Designing a minibinder for a PTS EIIB domain

How can a small protein cover exposed, oily side chains while also satisfying the polar groups scattered among them? That is the problem at this site on a PTS EIIB type-4 domain-containing protein from Calditrichota. Its helices and loops present tryptophan, leucine, isoleucine and methionine alongside charged residues and backbone groups that are costly to take out of water.

Target sequence: MQNSGIIWRIDDRLIHGQVIIGWCGQLPVERLIVCNNEIASTEWEKNLLLMAAPVNLPAEVCSVEQTANSVHLWQSSKKITLILLKSPQILKVLLDKGISIEKVNIGGIHYREDRQEFLSYLYLSIEEIHIFNQLIKTGIYFECQDLPTSNSYSLEKLIEKKYAGN

Starting minibinder, 86 residues: PSDSDLSVEEKIRIVLEYYEARLDFADDDDDDDDDDDPRRRRRYLRYFRRVFGNPGDISFEDYDRYLDDVERKMTAVLAKLLAEAA

Structure prediction before any mutation:
């Protein structure tokens, strides 16, 4: 089990059908966490986001600090905590707080004018590519897989292929 | 922290963004769709197959109920905001 009882996922749509029906429906997920400082500090938006989680699945929005303080407990669980991140930048903050992260799923970073397509669900700007390359150098393996039944791709190899030419 | 700092207009924008993210079926924009027969089932089956591939263990009925539940909740929030903005 990668990171024991934690799955880290970057998904810029946060809570939606692929997450709830796909991941939470196929794996023994006991807890859903959205790690986002801005949403965690805005009670109205936090409650709006959590309305998309099913009643039977404990779900919360946590700040980066709250997440960092709870990770060791979640990692020791025999069931899965699924932690959603909106972007890769938050991983740098988590690492700076001493959190060990070995693997991160990428399930969605969607179109934006300054982004290039790598997969139908993965678009990255030059800045984001630099951030991911820095994170890869720390030892994090990024696995691009939108659904647990889909093919998975190494982000590092996708970036290498794109910029190696062909 | 100021959980009530958002203006009504900002709240409406946020609700619409979340709603749009859930309801994006733009890839199925076929205008001859009288078999859209407002039966969301056939439209959702095409969308479901594209998103989830083989629907094996993933239930279309569960997915459809999930979408209906989220839509109902978001619509209720939006209705309250629009009334407040008036």
């Amino acid at each position: 089990m990668q990171n024991s009882g934690i799955i880290w996922r970057i998904d810029d749509r946060l809570i939606h059908g692929q997450v709830i029906i796909g991941w939470c429906g196929q794996l023994p997920v006991e807890r859903l966490i959205v790690c986002n400082n801005e949403i965690a500090s805005t009670e109205w938006e936090k409650n709006l986001l959590l309305m998309a989680a099913p009643v039977n699945l404990p779900a919360e929005v946590c700040s980066v600090e709250q997440t960092a303080n709870s990770v060791h407990l979640w990692q020791s669980s025999k069931k899965i905590t699924l932690i959603l991140l909106k972007s890769p930048q938050i991983l740098k903050v988590l690492l700076d707080k001493g959190i060990s992260i070995e693997k991160v799923n990428i399930g969605g970073i969607h179109y934006r004018e300054d982004r290039q397509e790598f997969l139908s669900y993965l678009y990255l700007s030059i800045e984001e590519i630099h951030i991911f390359n820095q994170l890869i150098k720390t030892g994090i393996y990024f696995e691009c897989q939108d659904l647990p039944t889909s093919n998975s791709y190494s982000l590092e190899k996708l970036i290498e292929k794109k910029y190696a030419g062909n | 922290p100021s959980d009530s700092d958002l203006s009504v207009e900002e709240k409406i924008r946020i609700v619409l963004e979340y709603y749009e993210a859930r309801l994006d079926f733009a890839d199925d924009d076929d205008d001859d769709d009288d078999d859209d027969d407002p039966r969301r089932r056939r439209r959702y089956l095409r969308y479901f197959r594209r998103v989830f591939g083989n629907p094996g263990d993933i239930s279309f009925e569960d997915y459809d109920r999930y979408l209906d539940d989220v839509e109902r909740k978001m619509t209720a929030v939006l209705a309250k905001l629009l009334a407040e903005a008036a």

At the outset, binder helix 1 lies against target W44, E45, L48 and L49, while helix 3 meets target Q18 and L147. Binder helix 4 spans the target's H16 to I21 and L48 to A52 segments. All structures and outcomes here are model predictions, untested by experiment. Each round makes mutations in the incumbent, the best binder so far, and is judged against it.

Round 1 introduces L45R/P55D/I58V: how does it compare with the start? It ranks higher and becomes the incumbent. Binder positions 45 and 55 have no lasting target contact before or after. In a binder loop, I58 rests against target Q26, whereas the smaller V58 meets both Q26 and target I21. A closer hydrophobic fit may contribute, but the three mutations cannot be separated.

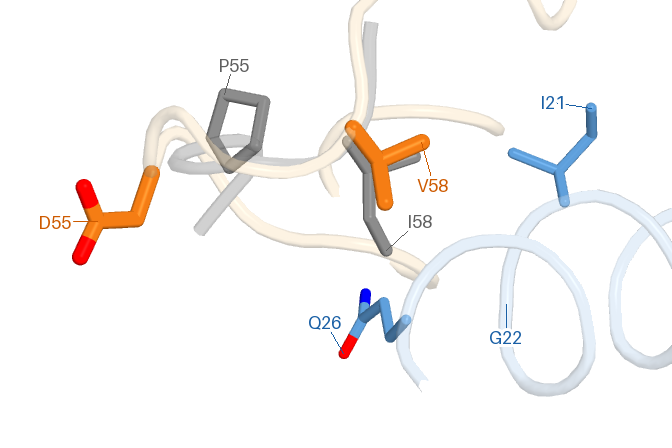
I58V and P55D are shown with target I21, G22 and Q26, with old side chains in gray, new ones in orange and target residues in blue. Only one of the repeated predictions is pictured each time, with dashes for its possible hydrogen bonds; the text goes by what most predictions agree on, which may be fewer bonds.

What does D62E/Y63D/V70S do in round 2? It is predicted to bind far worse and is dropped. In helix 4 of the incumbent, D62 grazes target I21, Y63 grazes target G17 and I21, and V70 sits against target A52. The variant cannot be placed reliably on the target, so its contacts are unknown. Putting a carboxylate and a hydroxyl against this largely nonpolar surface is a plausible cost.

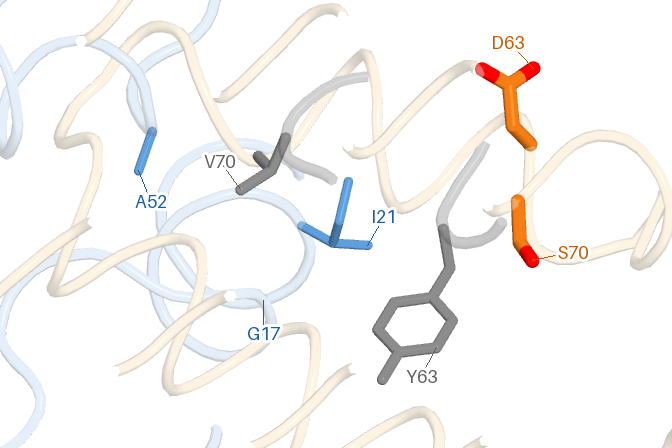
V70S and Y63D appear with target G17, I21 and A52.

How does K11Y/I14L/Y66S fare in round 3? It ranks far lower, leaving the incumbent in place. Binder K11 and I14 originally lie against target W44, with I14 also meeting E45. Binder Y66, in helix 4, contacts target H16, G17, I20, I21 and A52 and hydrogen-bonds to the A52 backbone. Serine is too small to span that patch, which could explain why no dependable binding arrangement emerges, although the helix 1 mutations may share the blame.

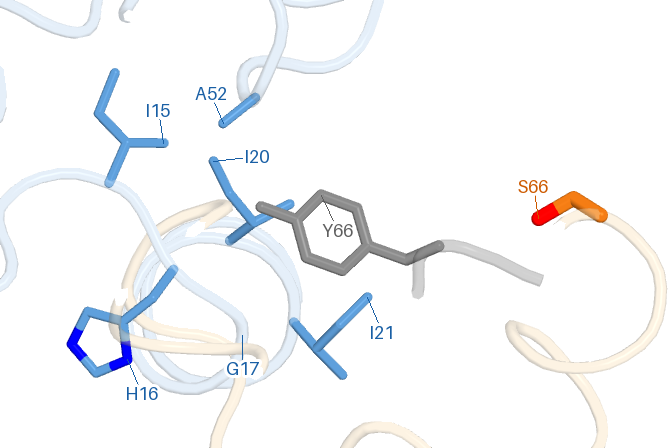
Y66S is drawn among target I15, H16, G17, I20, I21 and A52.

Round 4 tries F52W/Y66F: what follows? The pair is expected to reduce affinity greatly and is discarded. Binder F52, in helix 3, nestles against target Q18, I21, G22 and L147, where tryptophan may be too bulky. Phenylalanine at binder position 66 keeps the ring but lacks the hydroxyl needed to bond to the target backbone. With no trustworthy model of the new complex, either explanation remains possible. Keeping residues aromatic does not guarantee keeping an interface.

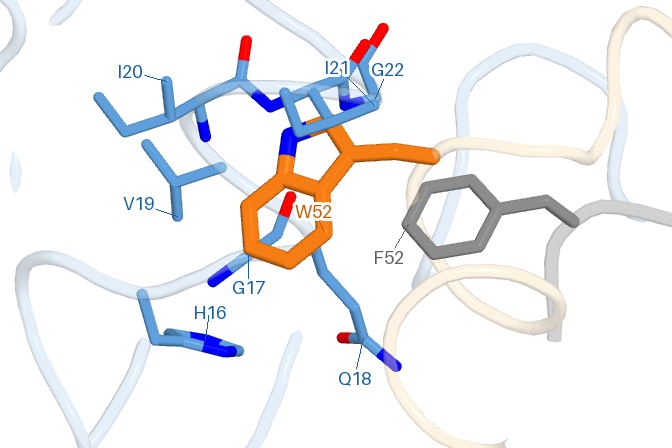
F52W is shown beside the target stretch from H16 to G22.

What happens with F52M alone in round 5? Predicted binding is about unchanged, and the incumbent keeps F52. Methionine retains target L147 but exchanges Q18, I21 and G22 for Q26, P148 and T149. Elsewhere, binder A21 meets target R13, binder F48 meets target I21, and binder Y47 hydrogen-bonds to target D146, while the salt bridge from binder D24 to target R13 disappears. The flexible side chain seems to permit a different arrangement of similar worth.

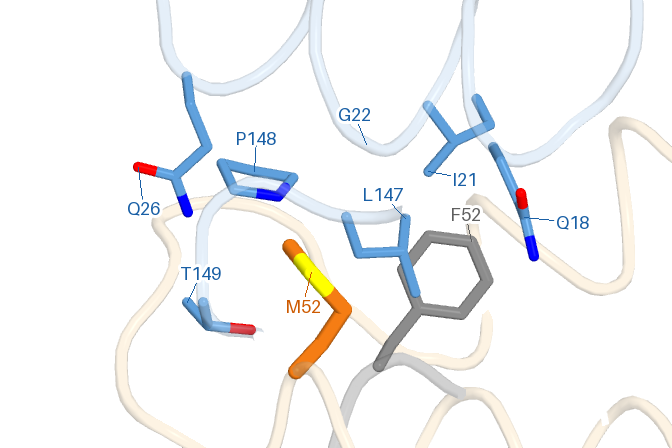
F52M appears with target Q18, I21, G22, Q26 and L147 to T149.

Where does D57S rank in round 6? It ranks higher and is carried forward. Aspartate at this binder loop position has no persistent target partner, and serine only brushes target Q26. So light a contact hardly explains the gain. Removing a negative charge or altering the loop's preferred shape might be responsible.

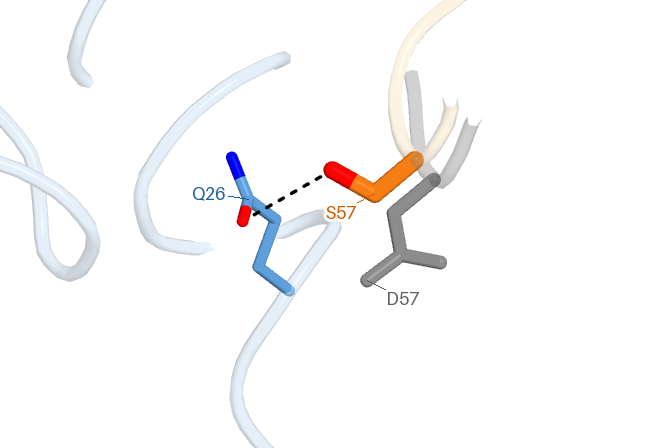
D57S is drawn next to target Q26.

What is the effect of K73Q/L81F in round 7? It is predicted to impair binding severely, and neither mutation is kept. In binder helix 4, K73 lies along target M51 and hydrogen-bonds to its backbone, while L81 touches target W44. The variant has no reliable placement. Glutamine may lack lysine's reach, or phenylalanine may crowd the tryptophan, but this round cannot distinguish the two.

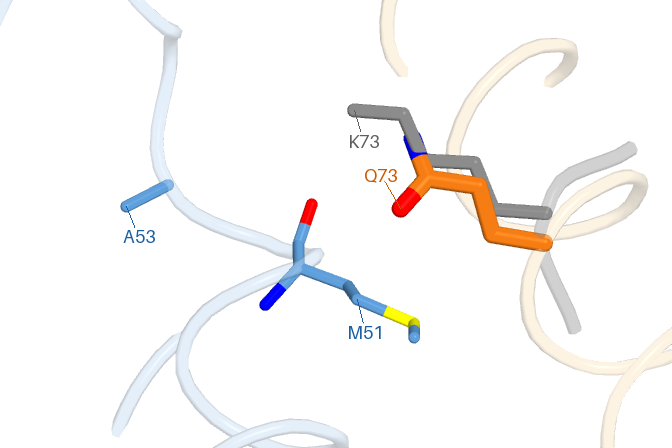
K73Q is shown with target M51 and A53.

Round 8 makes the single mutation I14M: how does it rank? It comes out roughly level with the incumbent and is not adopted. Methionine in binder helix 1 covers target W44 and E45 just as isoleucine does, while binder V77 loses touch with target L48. The position appears to accept either a branched or an unbranched hydrophobic side chain.

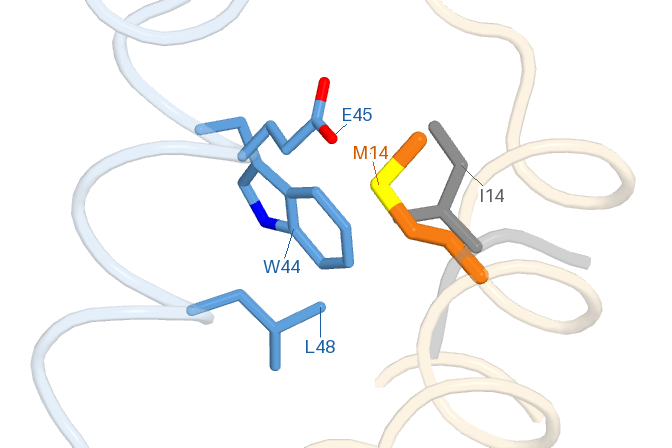
I14M appears beside target W44, E45 and L48.

How does K11L/V51L/Y63Q perform in round 9? A large reduction in affinity is expected, so the incumbent stays. Beforehand, binder K11 rests on target W44, binder V51 rests on target Q18, and binder Y63 skims target G17 and I21. Afterward, the binding geometry is too uncertain to read. Three separate parts of the interface change together, and the old contacts do not reveal which matters most.

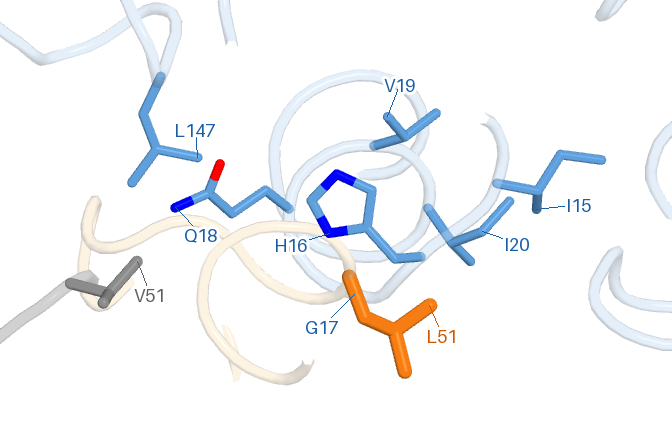
V51L is drawn with target I15 to I20 and L147.

What comes of V51L/Y63F/Y66L in round 10? The variant ranks far lower and is set aside. It too lacks a credible bound arrangement. Leucine at binder position 66 is hydrophobic, but offers neither tyrosine's broad ring nor its hydroxyl for the target A52 backbone. That fits the earlier losses involving Y66, though the changes facing target Q18, G17 and I21 are also suspects, especially as V51L recurs from round 9.

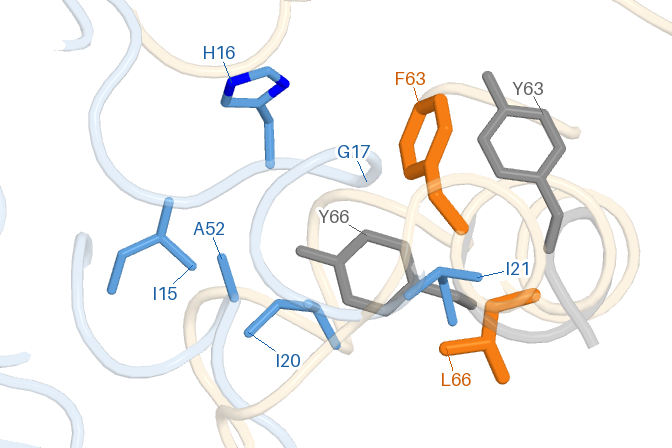
Y66L and Y63F are shown with target I15, H16, G17, I20, I21 and A52.

Round 11 combines I14M/D69E: what is the result? Expected affinity stays about the same, and the incumbent is retained. Binder M14 again contacts target W44 and E45, and neither acid at position 69 in helix 4 engages the target steadily. Binder V70 and V77 lose their contacts with target A52 and L48 respectively, suggesting that these particular contacts are dispensable here.

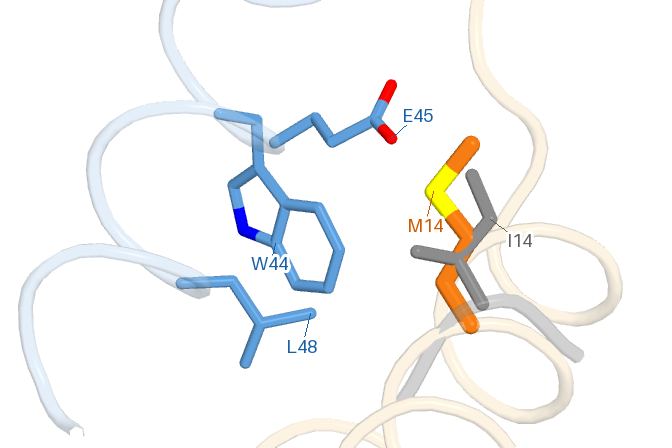
I14M is pictured with target W44, E45 and L48.

What does Y19M/A21I/V51Q bring in round 12? It is predicted to improve binding and becomes the incumbent. In binder helix 1, A21 only grazes target R13, whereas isoleucine settles against it, plausibly using the arginine's hydrocarbon stem. Binder position 19 has no steady target contact either way. Binder Q51 trades valine's packing on target Q18 for light contact with Q18 and L147.

There are losses too: binder D24 gives up its salt bridge to target R13, binder V58 its contact with target Q26, and binder K73 its hydrogen bond to target M51. The added packing may outweigh these, but no single mutation can claim the gain.

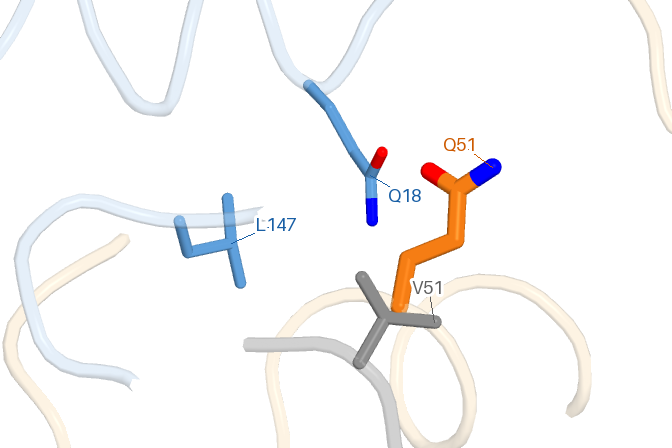
V51Q appears with target Q18 and L147.

How does I14M fare on this background in round 13? It ranks about the same and is not kept. Binder M14 now reaches target L48 as well as the W44 and E45 that isoleucine already touches. An added hydrophobic contact does not necessarily raise predicted affinity.

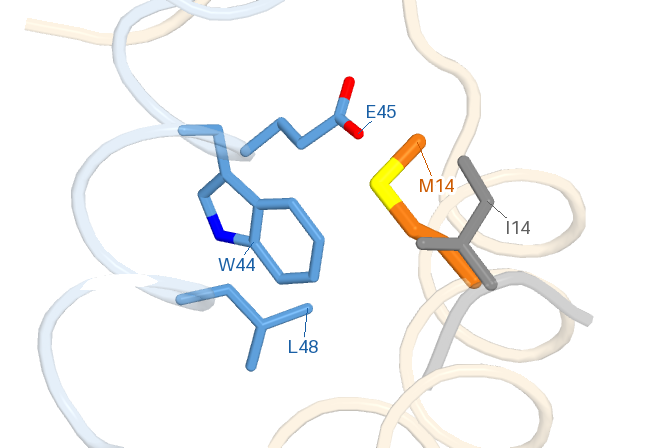
I14M is drawn against target W44, E45 and L48.

And what of I14M/Y47R in round 14? This pair is expected to enhance affinity, and both mutations join the incumbent. Binder M14 again adds target L48, and binder V77 gains contact with target W44. In binder helix 3, Y47 only brushes target R13, and its replacement has no stable partner. Because I14M alone is neutral on the same background, Y47R appears to make the difference, by itself or together with methionine. The contacts at position 47 do not show why.

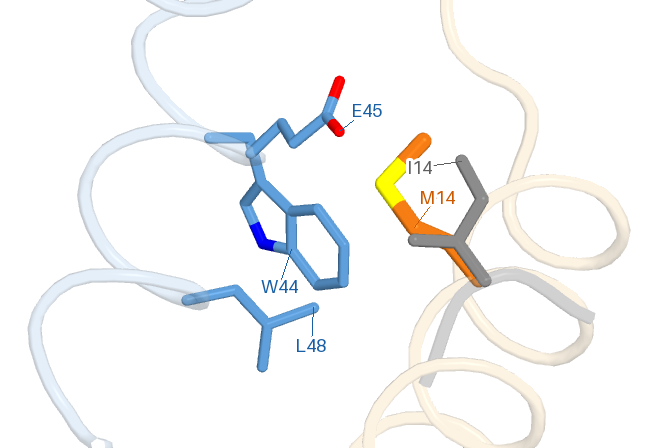
I14M is shown near target W44, E45 and L48.

Round 15 tests M74R: which way does it go? It is predicted to bind worse, so M74 stays. Both side chains, projecting from binder helix 4, contact target L48, and arginine adds hydrogen bonds to the backbone of target L48 and L49. Binder V70 also regains target A52. However, binder R22 loses its hydrogen bonds to the backbone of target R13 and I15. The new bonds may not repay that loss and the cost of bringing a charge into hydrophobic surroundings.

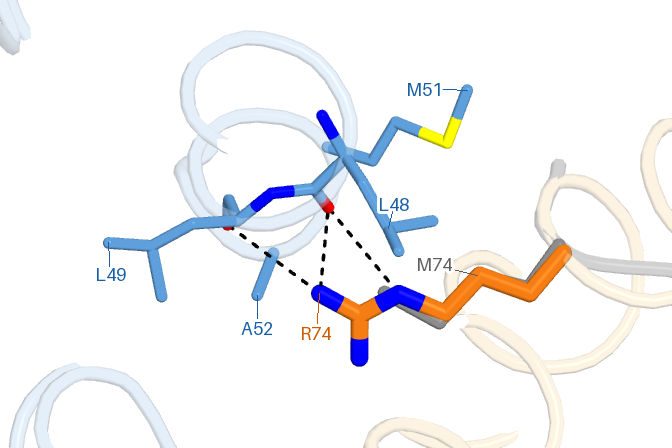
M74R appears with target L48, L49, M51 and A52.

What does D30A do in round 16? Predicted binding is essentially unaltered, and the incumbent stands. This position lies in an acidic binder loop, and neither aspartate nor alanine holds a target contact. Removing one charge among so many probably changes little at the interface.

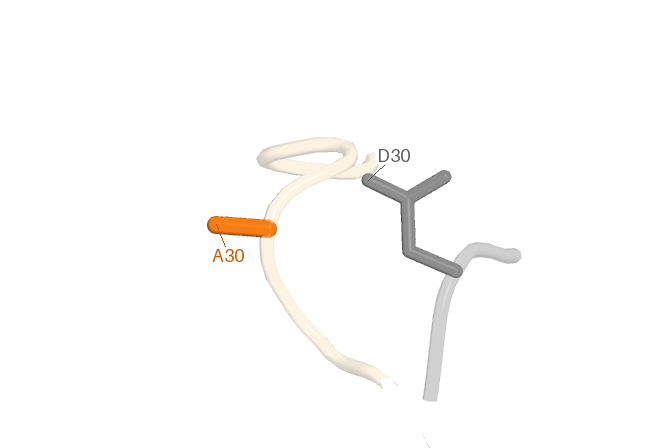
D30A is shown on the binder, with no target residue near enough to draw.

Where does K11E/Y66S/M74Q land in round 17? It ranks far lower and is rejected. No convincing complex is obtained. The mutations reverse a charge beside target W44, remove the ring spanning target H16, G17, I20, I21 and A52, and put a polar amide beside target L48. Each could hurt, and the loss of binder Y66 once more accompanies a large drop without being tested alone.

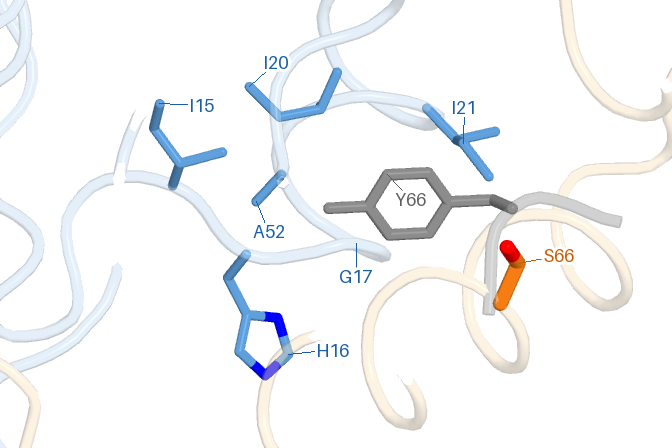
Y66S is pictured with target I15, H16, G17, I20, I21 and A52.

How does D3N/Q51R/F52L compare in round 18? It is predicted to impair binding and is not carried forward. Binder position 3 exchanges a hydrogen bond to the target W44 backbone for one to the S41 backbone, and lies against target S41 and T42. Binder R51 replaces glutamine's light contacts with a salt bridge to target D146. Binder R22 also gains target A52, and binder D24 and F48 engage target G17.

Yet leucine at binder position 52 keeps only target L147, losing Q18 and I21. Methionine loses those too without penalty in round 5, but finds other packing nearby. Leucine's lack of such compensation may matter, as may either accompanying mutation.

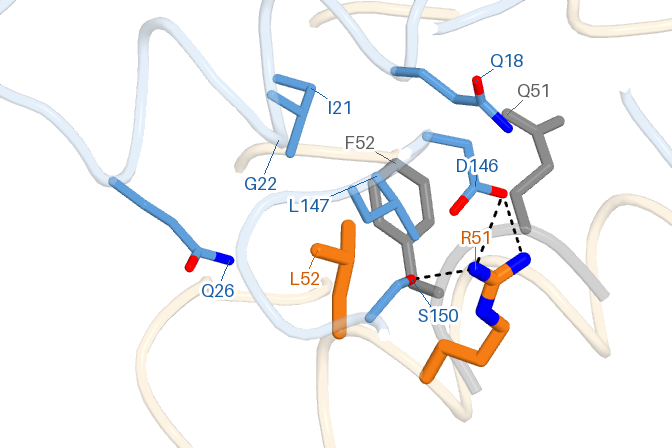
F52L and Q51R are drawn with target Q18, I21, G22, Q26, D146, L147 and S150.

The best design overall is the incumbent from round 14. It carries I14M/Y19M/A21I/L45R/Y47R/V51Q/P55D/D57S/I58V, ranks far higher than the start and has a confidently predicted interface.

Final sequence: PSDSDLSVEEKIRMVLEYMEIRLDFADDDDDDDDDDDPRRRRRYRRRFRRQFGNDGSVSFEDYDRYLDDVERKMTAVLAKLLAEAA

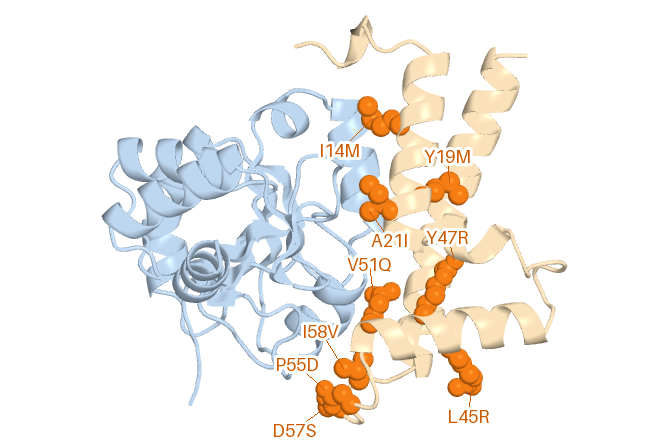
The whole final complex is shown with the target in pale blue, the binder in pale orange and side chains that differ from the start as orange spheres.

What, then, does this target want from a binder? The predictions favor hydrophobic cover over target W44, L48 and M51, supplied by binder L6, M14, V15, M74, V77 and L81 together with the long side chains of K11 and K73. Isoleucine and methionine perform alike at binder position 14 when compared directly. Aromatic residues carry much of the rest: binder Y18 lies on target E45, L48 and L49 and hydrogen-bonds to E45, while binder Y66 bridges the target's H16 to I21 segment and the A52 backbone. Binder F52 covers target Q18, I21 and L147, with methionine a tolerated alternative.

Around these, the favored design places binder I21 against target R13 and binder V58 against target I21 and Q26, with serine preferred over aspartate at position 57. Hydrogen bonds run from binder R22 to the target R13 and I15 backbone, from binder D3 to the target W44 backbone, and from binder D55 to target T149.

The predictions argue against arginine at binder position 74. They also counsel caution in replacing binder Y66, Y63 or K11, or in making V51L or K73Q/L81F: every variant with such a change ranks far lower, although always with several mutations at once. Above all, they favor preserving the existing packing and backbone hydrogen bonds over adding polar contacts at their expense.